Designing a minibinder for a bacterial crystallin-domain protein

The target is a Streptomyces killer toxin-like beta/gamma crystallin domain-containing protein from Catellatospora coxensis. Its binding site is a patch of beta strands and neighbouring loops.

Target sequence: MGRRTSWYRSLRMTGVALAAAAVAATVVPAPAHATYVVHCETKASQIHATAGSWCFAGTGSIPVNIPQTSLVLAGDRNLLVEFSDGSSVKVNAWAIRSVCVQIFNSCVPRNTVRITRS

The starting design is a helical minibinder of 77 residues: VSEADKYLESLKDELSPSELEILKNIVLLAKMGYTEKELRKTFEASLEQNGISKRRRRKMRRKFRKLMRIMRRYGMI

Modelled complex:
């Protein structure tokens, strides 16, 4: 196998697959964060609804099902809140927003179906 | 009715509905246990989010400072 030492170095370049391993050294980074449910605290995004409050940390988008949402707080990240009627609101970091729809001088809560922390 | 709520009621003829809502939300957050630093951050963020003009922000900050003094005096923060 002496002459194939160069070819075998190509096979040993499987070990040059060490070069391929060097390519593997450009490892695709794992997703840094996703949005997830946490215990409520002031830094968290908060969705306040008739049944209670849901709080979130991390970054990214998460589908939810929170009927009768009346108030949203962004916490330490910008927040996009999407409702079942196809509307959405943006809430700047540390800001608060009422998310009611005005019907006959009444604030009617909306159903939250997705939030995105960024 | 808290003293903070009485102060906000006195402002209803001076502030727009959106301006008044910003301060009402500050009182709500104070009742939820937000620190003074967090209340200030929320107040400033809400001014920007609602597009409050530079002139109106000065007035709003004066009202915010008085609201904070009232809440401190009566133990809400």
């Amino acid at each position: 196998m002496g002459r194939r030492t160069s070819w075998y170095r190509s096979l040993r370049m499987t070990g040059v697959a060490l070069a391929a391993a060097a390519v593997a050294a450009t490892v695709v980074p794992a997703p840094a964060h996703a949005t997830y449910v946490v215990h409520c605290e002031t830094k968290a995004s908060q969705i306040h609804a008739t049944a209670g409050s849901w709080c979130f940390a991390g970054t990214g988008s998460i589908p939810v099902n929170i009927p009768q949402t009346s108030l949203v707080l962004a916490g330490d990240r910008n927040l996009l809140v999407e409702f079942s009627d196809g509307s959405s609101v943006k809430v700047n970091a540390w800001a608060i927003r009422s998310v009611c729809v005005q019907i006959f001088n009444s604030c009617v809560p909306r159903n939250t179906v997705r939030i995105t922390r960024s | 009715v808290s003293e903070a709520d009485k102060y906000l009621e006195s402002l209803k003829d001076e502030l727009s509905p959106s301006e008044l809502e910003i301060l009402k939300n500050i009182v709500l957050l104070a009742k939820m246990g937000y620190t003074e630093k967090e209340l200030r951050k929320t107040f400033e963020a809400s001014l920007e989010q609602n597009g409050i003009s530079k002139r109106r922000r000065r007035k709003m900050r004066r009202k915010f400072r008085k609201l904070m003094r009232i809440m401190r005096r009566y133990g809400m923060i």

The binder's second helix lies against target H48, L73 and I96, and the following loop reaches target T42 and Q46. Its third helix runs along the stretch from target V91 to R97.

All structures and outcomes here are computational predictions, with nothing measured in the laboratory. Each variant is built on, and compared with, the best design so far, called the template.

Problem: Is the variant with E to T at position 38 predicted to bind less or more avidly than the template?

Solution: Less avidly. In the third helix, binder E38 rests against target T42 and hydrogen-bonds to it. Threonine meets target W94 instead, and is probably too short to keep that bond.

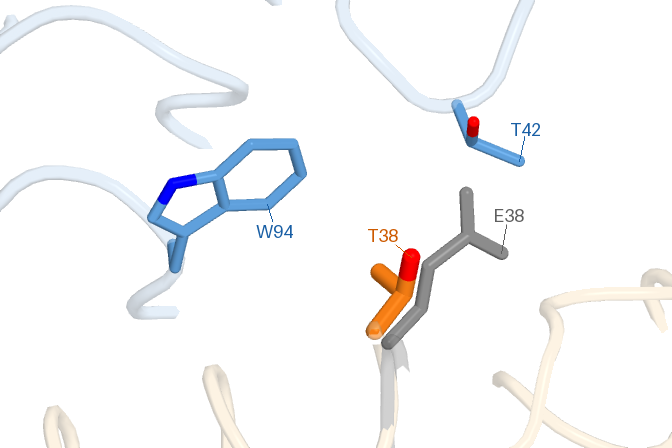
E to T at position 38 beside target T42 and W94, with the old side chain gray, the new one orange and target residues blue. Here and below, any dashes link polar atoms that lie close in one sampled model; the text counts only contacts that most of the models share.

Problem: Consider L to V at position 8 with N to H at position 25. Does the pair raise, lower or preserve predicted binding?

Solution: It lowers it. Position 8 has no steady target contact with either residue. At position 25, histidine keeps asparagine's contact with target I96 and adds L71. Nearby contacts shift: binder S46 gains a backbone hydrogen bond to target I96, Q49 trades its bond there for one to target K90, and binder L29 leaves target I96. Neither replacement can be blamed alone.

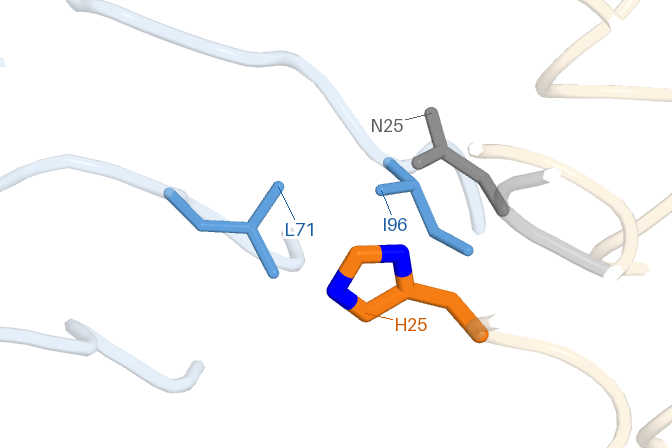
N to H at position 25, with target L71 and I96.

Problem: Up, down or flat: where does predicted binding go with M to L at position 32 and E to D at position 48?

Solution: Down. Binder M32 lies against target H48, which the shorter, branched leucine only grazes. Either acid at binder position 48 just brushes target N92, so lost methionine packing is the likelier cause.

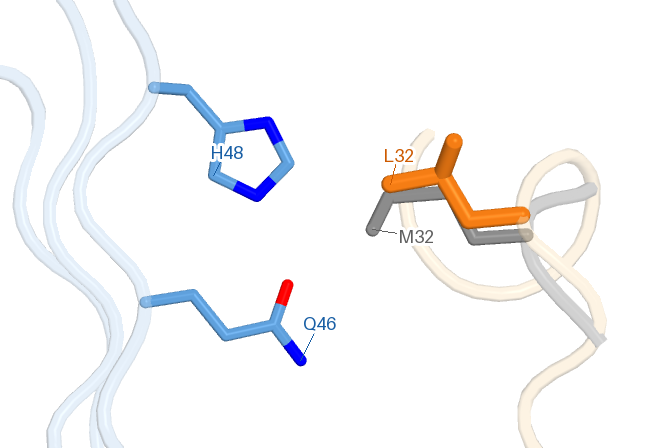
M to L at position 32, with target Q46 and H48.

Problem: Would E to K at position 38 with Q to M at position 49 change modelled binding?

Solution: Yes, it becomes far weaker, and the binder can no longer be placed reliably. In the template, E38 bonds to target T42, and binder Q49 bonds to the backbone of target N92 and I96. Lysine reverses a charge and methionine lacks glutamine's amide, so either could be responsible.

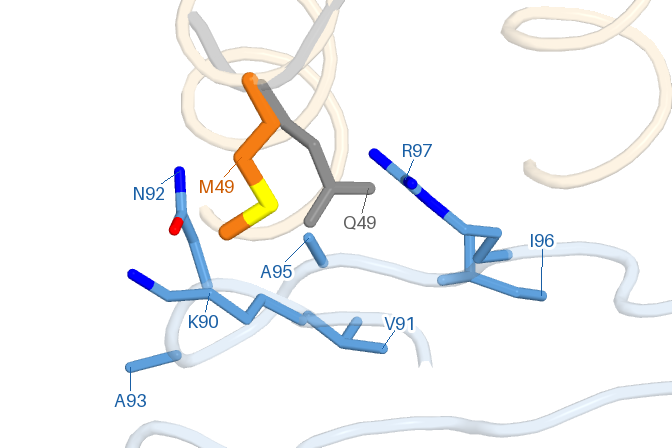
Q to M at position 49, laid onto the template's pose, with target V91, N92, I96 and R97.

Problem: What's the likely effect of E to V at position 38?

Solution: A predicted loss in binding. Valine touches target T42 and W94 but cannot make glutamate's hydrogen bond. Together with the threonine result, this suggests that packing by a short side chain does not make up for a long, polar one.

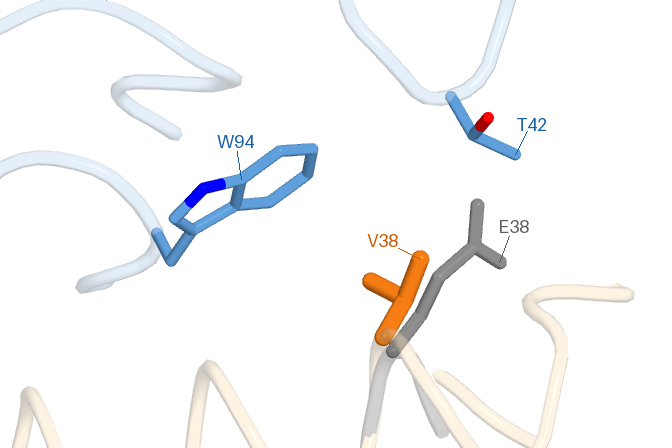
E to V at position 38, with target T42 and W94.

Problem: If we introduce Y to H at position 34, should we expect the binder to improve?

Solution: No, expect a large decline. From the loop between the second and third helices, binder Y34 leans on target T42 and hydrogen-bonds to target Q46. Histidine keeps the packing but loses the bond, probably because its smaller ring lacks tyrosine's reach.

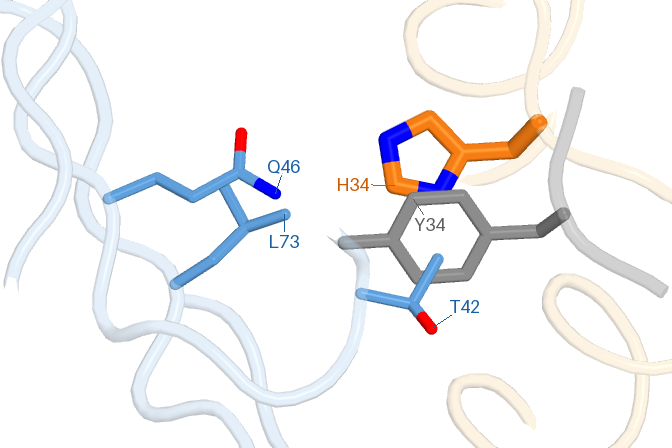
Y to H at position 34, with target T42, Q46 and L73.

Problem: Is the variant with N to F at position 25 predicted to bind less or more avidly?

Solution: More avidly, and it becomes the template. Asparagine meets only target I96, whereas phenylalanine spreads across target H48, L71, L73 and I96. Binder E21 and M32 also gain packing. Covering this largely nonpolar patch seems to outweigh the hydrogen bonds lost by binder Y34 and E38.

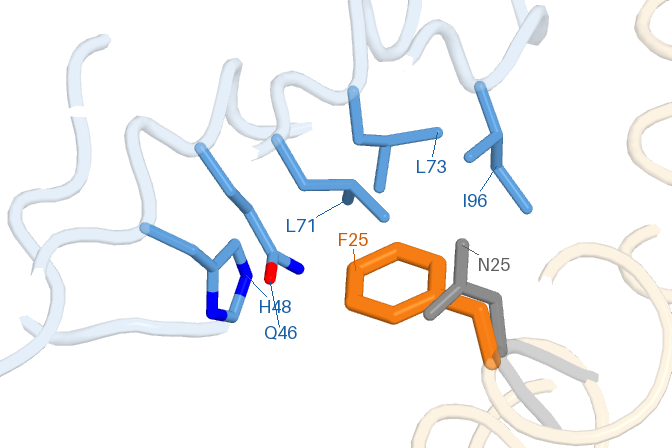
N to F at position 25, with the old binder laid onto the new pose beside target H48, L71, L73 and I96.

Problem: Consider L to K at position 29 with Q to L at position 49. Is predicted binding raised, lowered or preserved?

Solution: Lowered sharply, with no dependable binding arrangement. Binder L29 sits against target L73 in the template, an awkward place for a charge. Binder Q49 now bonds to the backbone of target K90 and N92, which a leucine side chain cannot do. Both changes may contribute.

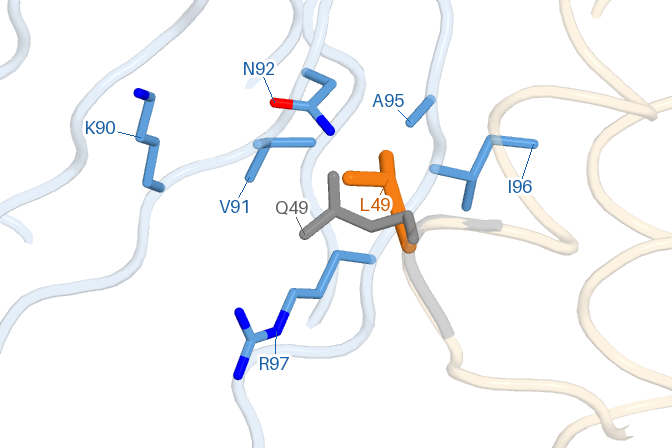
Q to L at position 49, laid onto the template's pose, with target K90, V91, N92 and R97.

Problem: Up, down or flat: how does predicted binding respond to S to T at position 46 with N to Y at position 50?

Solution: Up, and both replacements join the template. Threonine keeps serine's hydrogen bond to the backbone of target I96 and, with an extra methyl group, also packs against that residue. Tyrosine gives up asparagine's bond to the same backbone and skims target I96, R97 and S98. Binder Y34 and E38 regain their hydrogen bonds, while F25 and L29 loosen from target L73. The credit cannot be divided between the replacements.

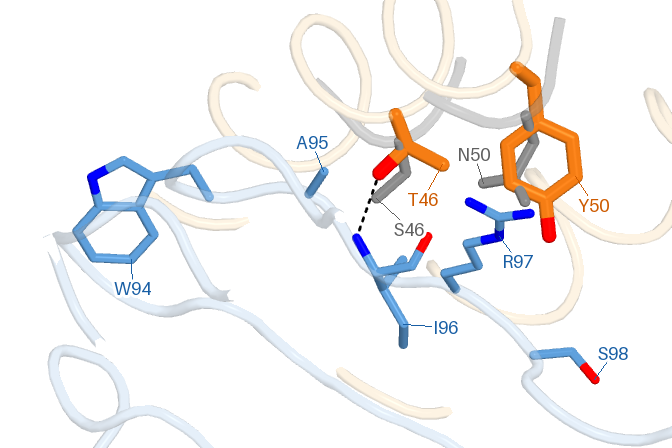
S to T at position 46 and N to Y at position 50, with target W94 through S98.

Problem: Would K to L at position 59 make the design bind any differently?

Solution: No, predicted binding is essentially the same. Neither side chain at this fourth-helix position steadily contacts the target, and the template keeps lysine.

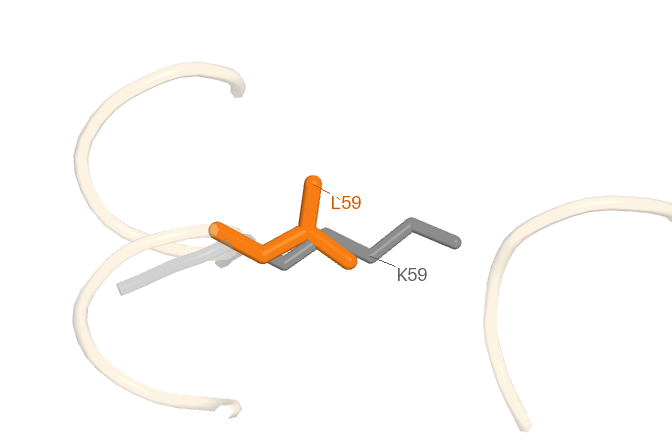
K to L at position 59, with no target residue close enough to draw.

Problem: What's the likely effect of A to F at position 45 with T to W at position 46?

Solution: A large predicted loss, leaving the binder's placement uncertain. Binder A45 fits against target W94 and A95, and binder T46 bonds to the backbone of target I96. Adjacent aromatic side chains probably crowd this close approach, and the threonine hydroxyl is gone too.

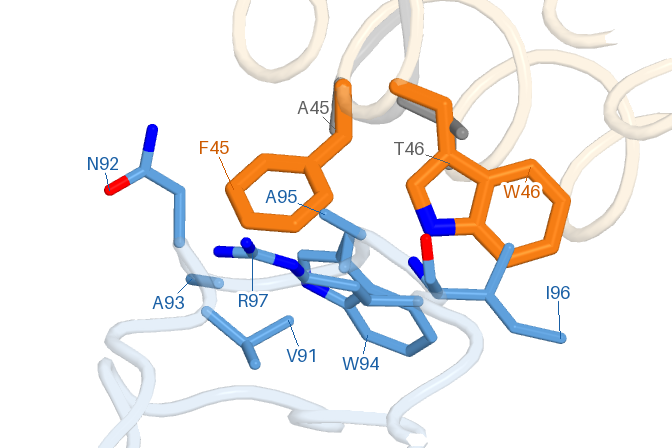
A to F at position 45 and T to W at position 46, laid onto the template's pose, with target V91 through R97.

Problem: If we introduce E to P at position 3 and L to A at position 29, should we expect improvement?

Solution: Yes, improvement is expected, and both are carried forward. Position 3 makes no steady target contact before or after. Binder L29 only grazes target L73 and I96, and alanine just brushes I96. Binder M32 and Y34 now settle against target L73, with the tyrosine also reaching target W94 but losing its bond to target Q46. Alanine may make room for its neighbours, though proline could contribute.

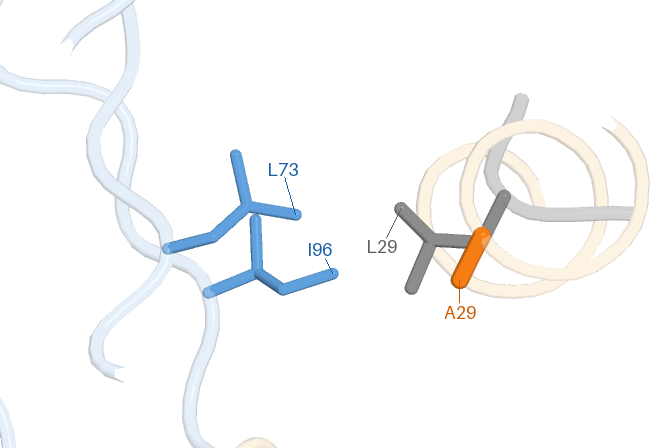
L to A at position 29, with target L73 and I96.

Problem: Does T to N at position 46 give less or more avid binding in the prediction?

Solution: About equally avid, so threonine stays. Asparagine preserves the backbone bond to target I96 and adds contact with target A95. Binder F25 gains target R97 as binder Q49 loses it, and binder Y50 loses its backbone bond to target S98. The changes may cancel.

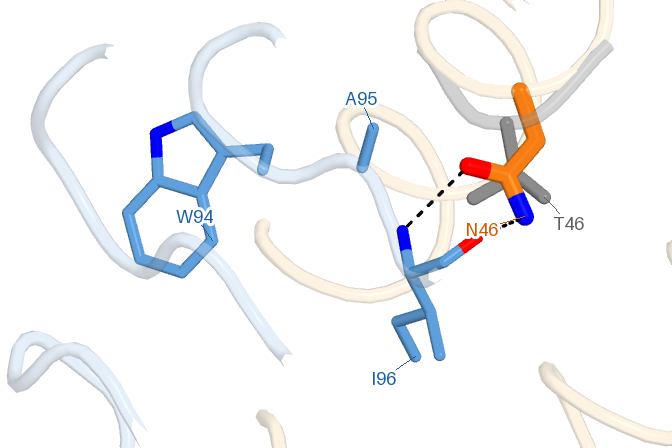
T to N at position 46, with target W94, A95 and I96.

Problem: Consider A to M at position 45. Does it raise, lower or preserve computed binding?

Solution: It preserves it, and the template is unchanged. Methionine keeps alanine's contacts with target W94 and A95 and extends to N92. A longer, flexible side chain apparently fits here without bringing a benefit.

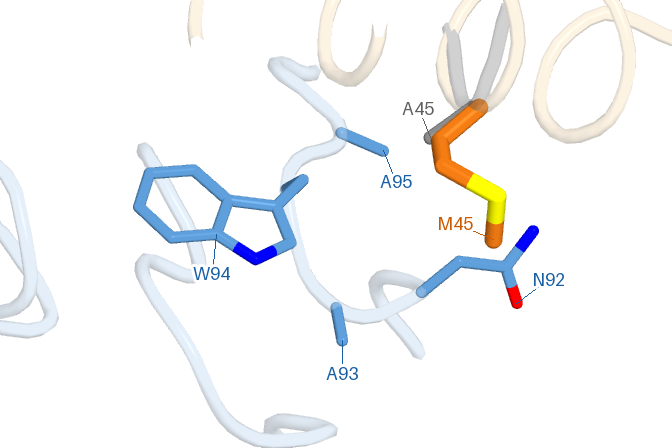
A to M at position 45, with target N92 through A95.

Problem: Up, down or flat: what happens to predicted binding with F to V at position 25 and Y to V at position 50?

Solution: Down. Binder V25 still meets target I96 but misses L71, and binder V50 loses tyrosine's bond to the backbone of target S98, keeping no steady contact. Shorter reach at either position could explain the decline.

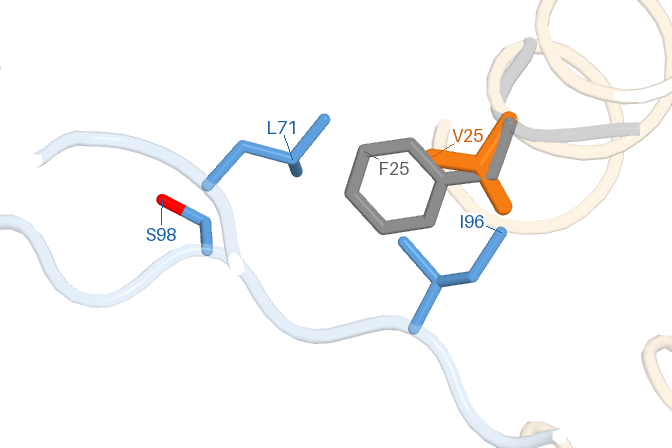
F to V at position 25, with target L71, I96 and S98.

Problem: Would T to S at binder position 42 alter modelled binding?

Solution: No, it stays about level, and threonine is retained. Serine keeps the hydrogen bond to the backbone of target W94 while giving up packing against target W94 and I96. The hydroxyl therefore seems to matter more than the methyl group.

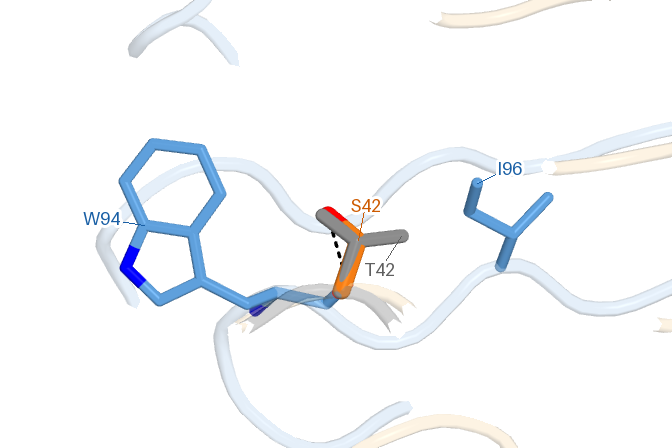
T to S at position 42, with target W94 and I96.

Problem: What's the likely effect of F to W at position 25 with E to F at position 48?

Solution: No real change is predicted, and neither is kept. Tryptophan covers target L71 and I96 as phenylalanine does, and adds S98. Binder F48 brushes target N92 where glutamate has no steady contact, and binder Q49 slips off target V91. The extra aromatic surface offers no evident advantage.

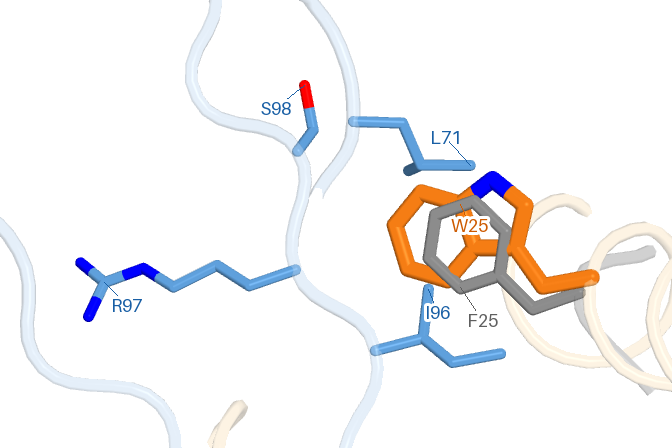
F to W at position 25, with target L71, I96, R97 and S98.

Problem: If we introduce T to Y at position 42 and Q to W at position 49, should we expect a better binder?

Solution: No, expect a steep decline, with no trustworthy model of the complex. In the template, binder T42 bonds to the backbone of target W94, and binder Q49 to that of target K90 and N92. Bulky rings probably disrupt these close fits, though their separate effects are unknown.

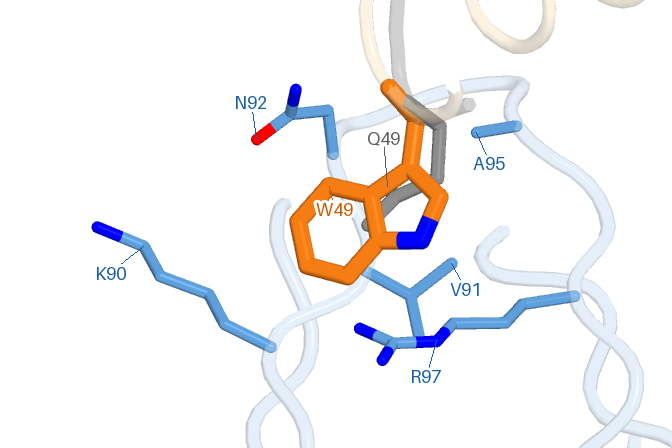
Q to W at position 49, laid onto the template's pose, with target K90, V91, N92, A95 and R97.

Problem: With I to V at position 22 and G to R at position 51, is the variant expected to bind less or more avidly?

Solution: About equally avidly, so the template stands. Neither position, one in the second helix and the other in a loop, steadily contacts the target before or after.

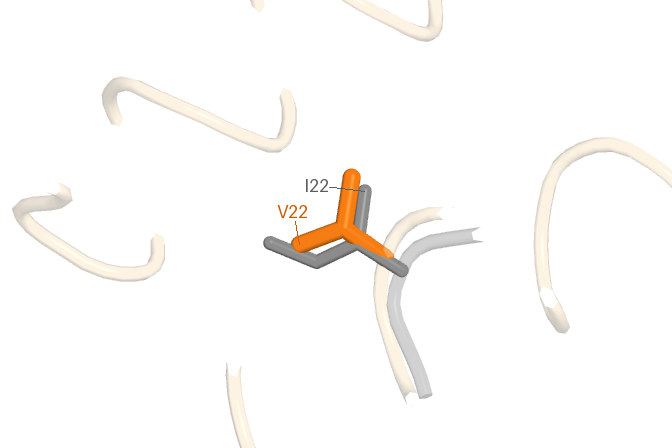
I to V at position 22, with no target residue close enough to draw.

The best design carries E to P at position 3, N to F at 25, L to A at 29, S to T at 46 and N to Y at 50. It is predicted to bind far better than the start, and its interface is modelled with confidence.

Final sequence: VSPADKYLESLKDELSPSELEILKFIVLAAKMGYTEKELRKTFEATLEQYGISKRRRRKMRRKFRKLMRIMRRYGMI

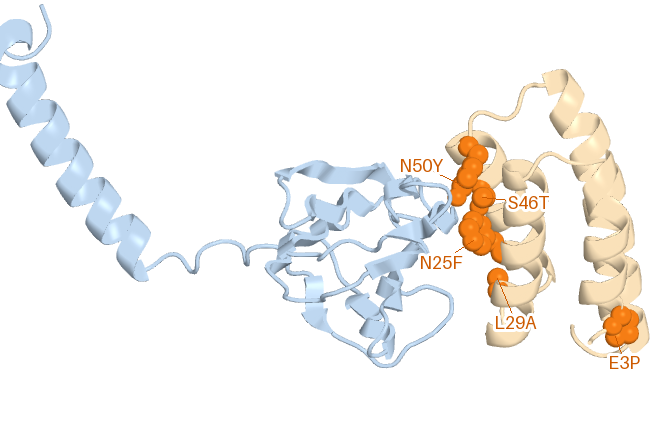
The final complex, with the target pale blue, the binder pale orange and side chains that differ from the start as orange spheres.

The predictions favor a binder whose third helix hydrogen-bonds to the target's backbone: T42 to target W94, T46 to target I96, Q49 to target K90 and N92, and Y50 to target S98. Compact polar side chains suit binder positions 42 and 46, where serine and asparagine, respectively, also serve. Position 45 accepts alanine or methionine.

They also favor nonpolar cover for the target's strands, with phenylalanine or perhaps tryptophan at binder position 25 over target L71 and I96, and methionine at 32 against target H48 and L73. A small residue at binder position 29 may help. Tyrosine is preferred at 34, against target T42, L73 and W94, and glutamate at 38, where it bonds to target T42 and forms a salt bridge with target K43.

The predictions argue against short, branched residues at binder position 38 and histidine at 34. They also warn against paired bulky rings at 45 and 46 or at 42 and 49. Every variant that replaces Q49 fares far worse, always alongside another replacement, so keeping that glutamine is the safer choice.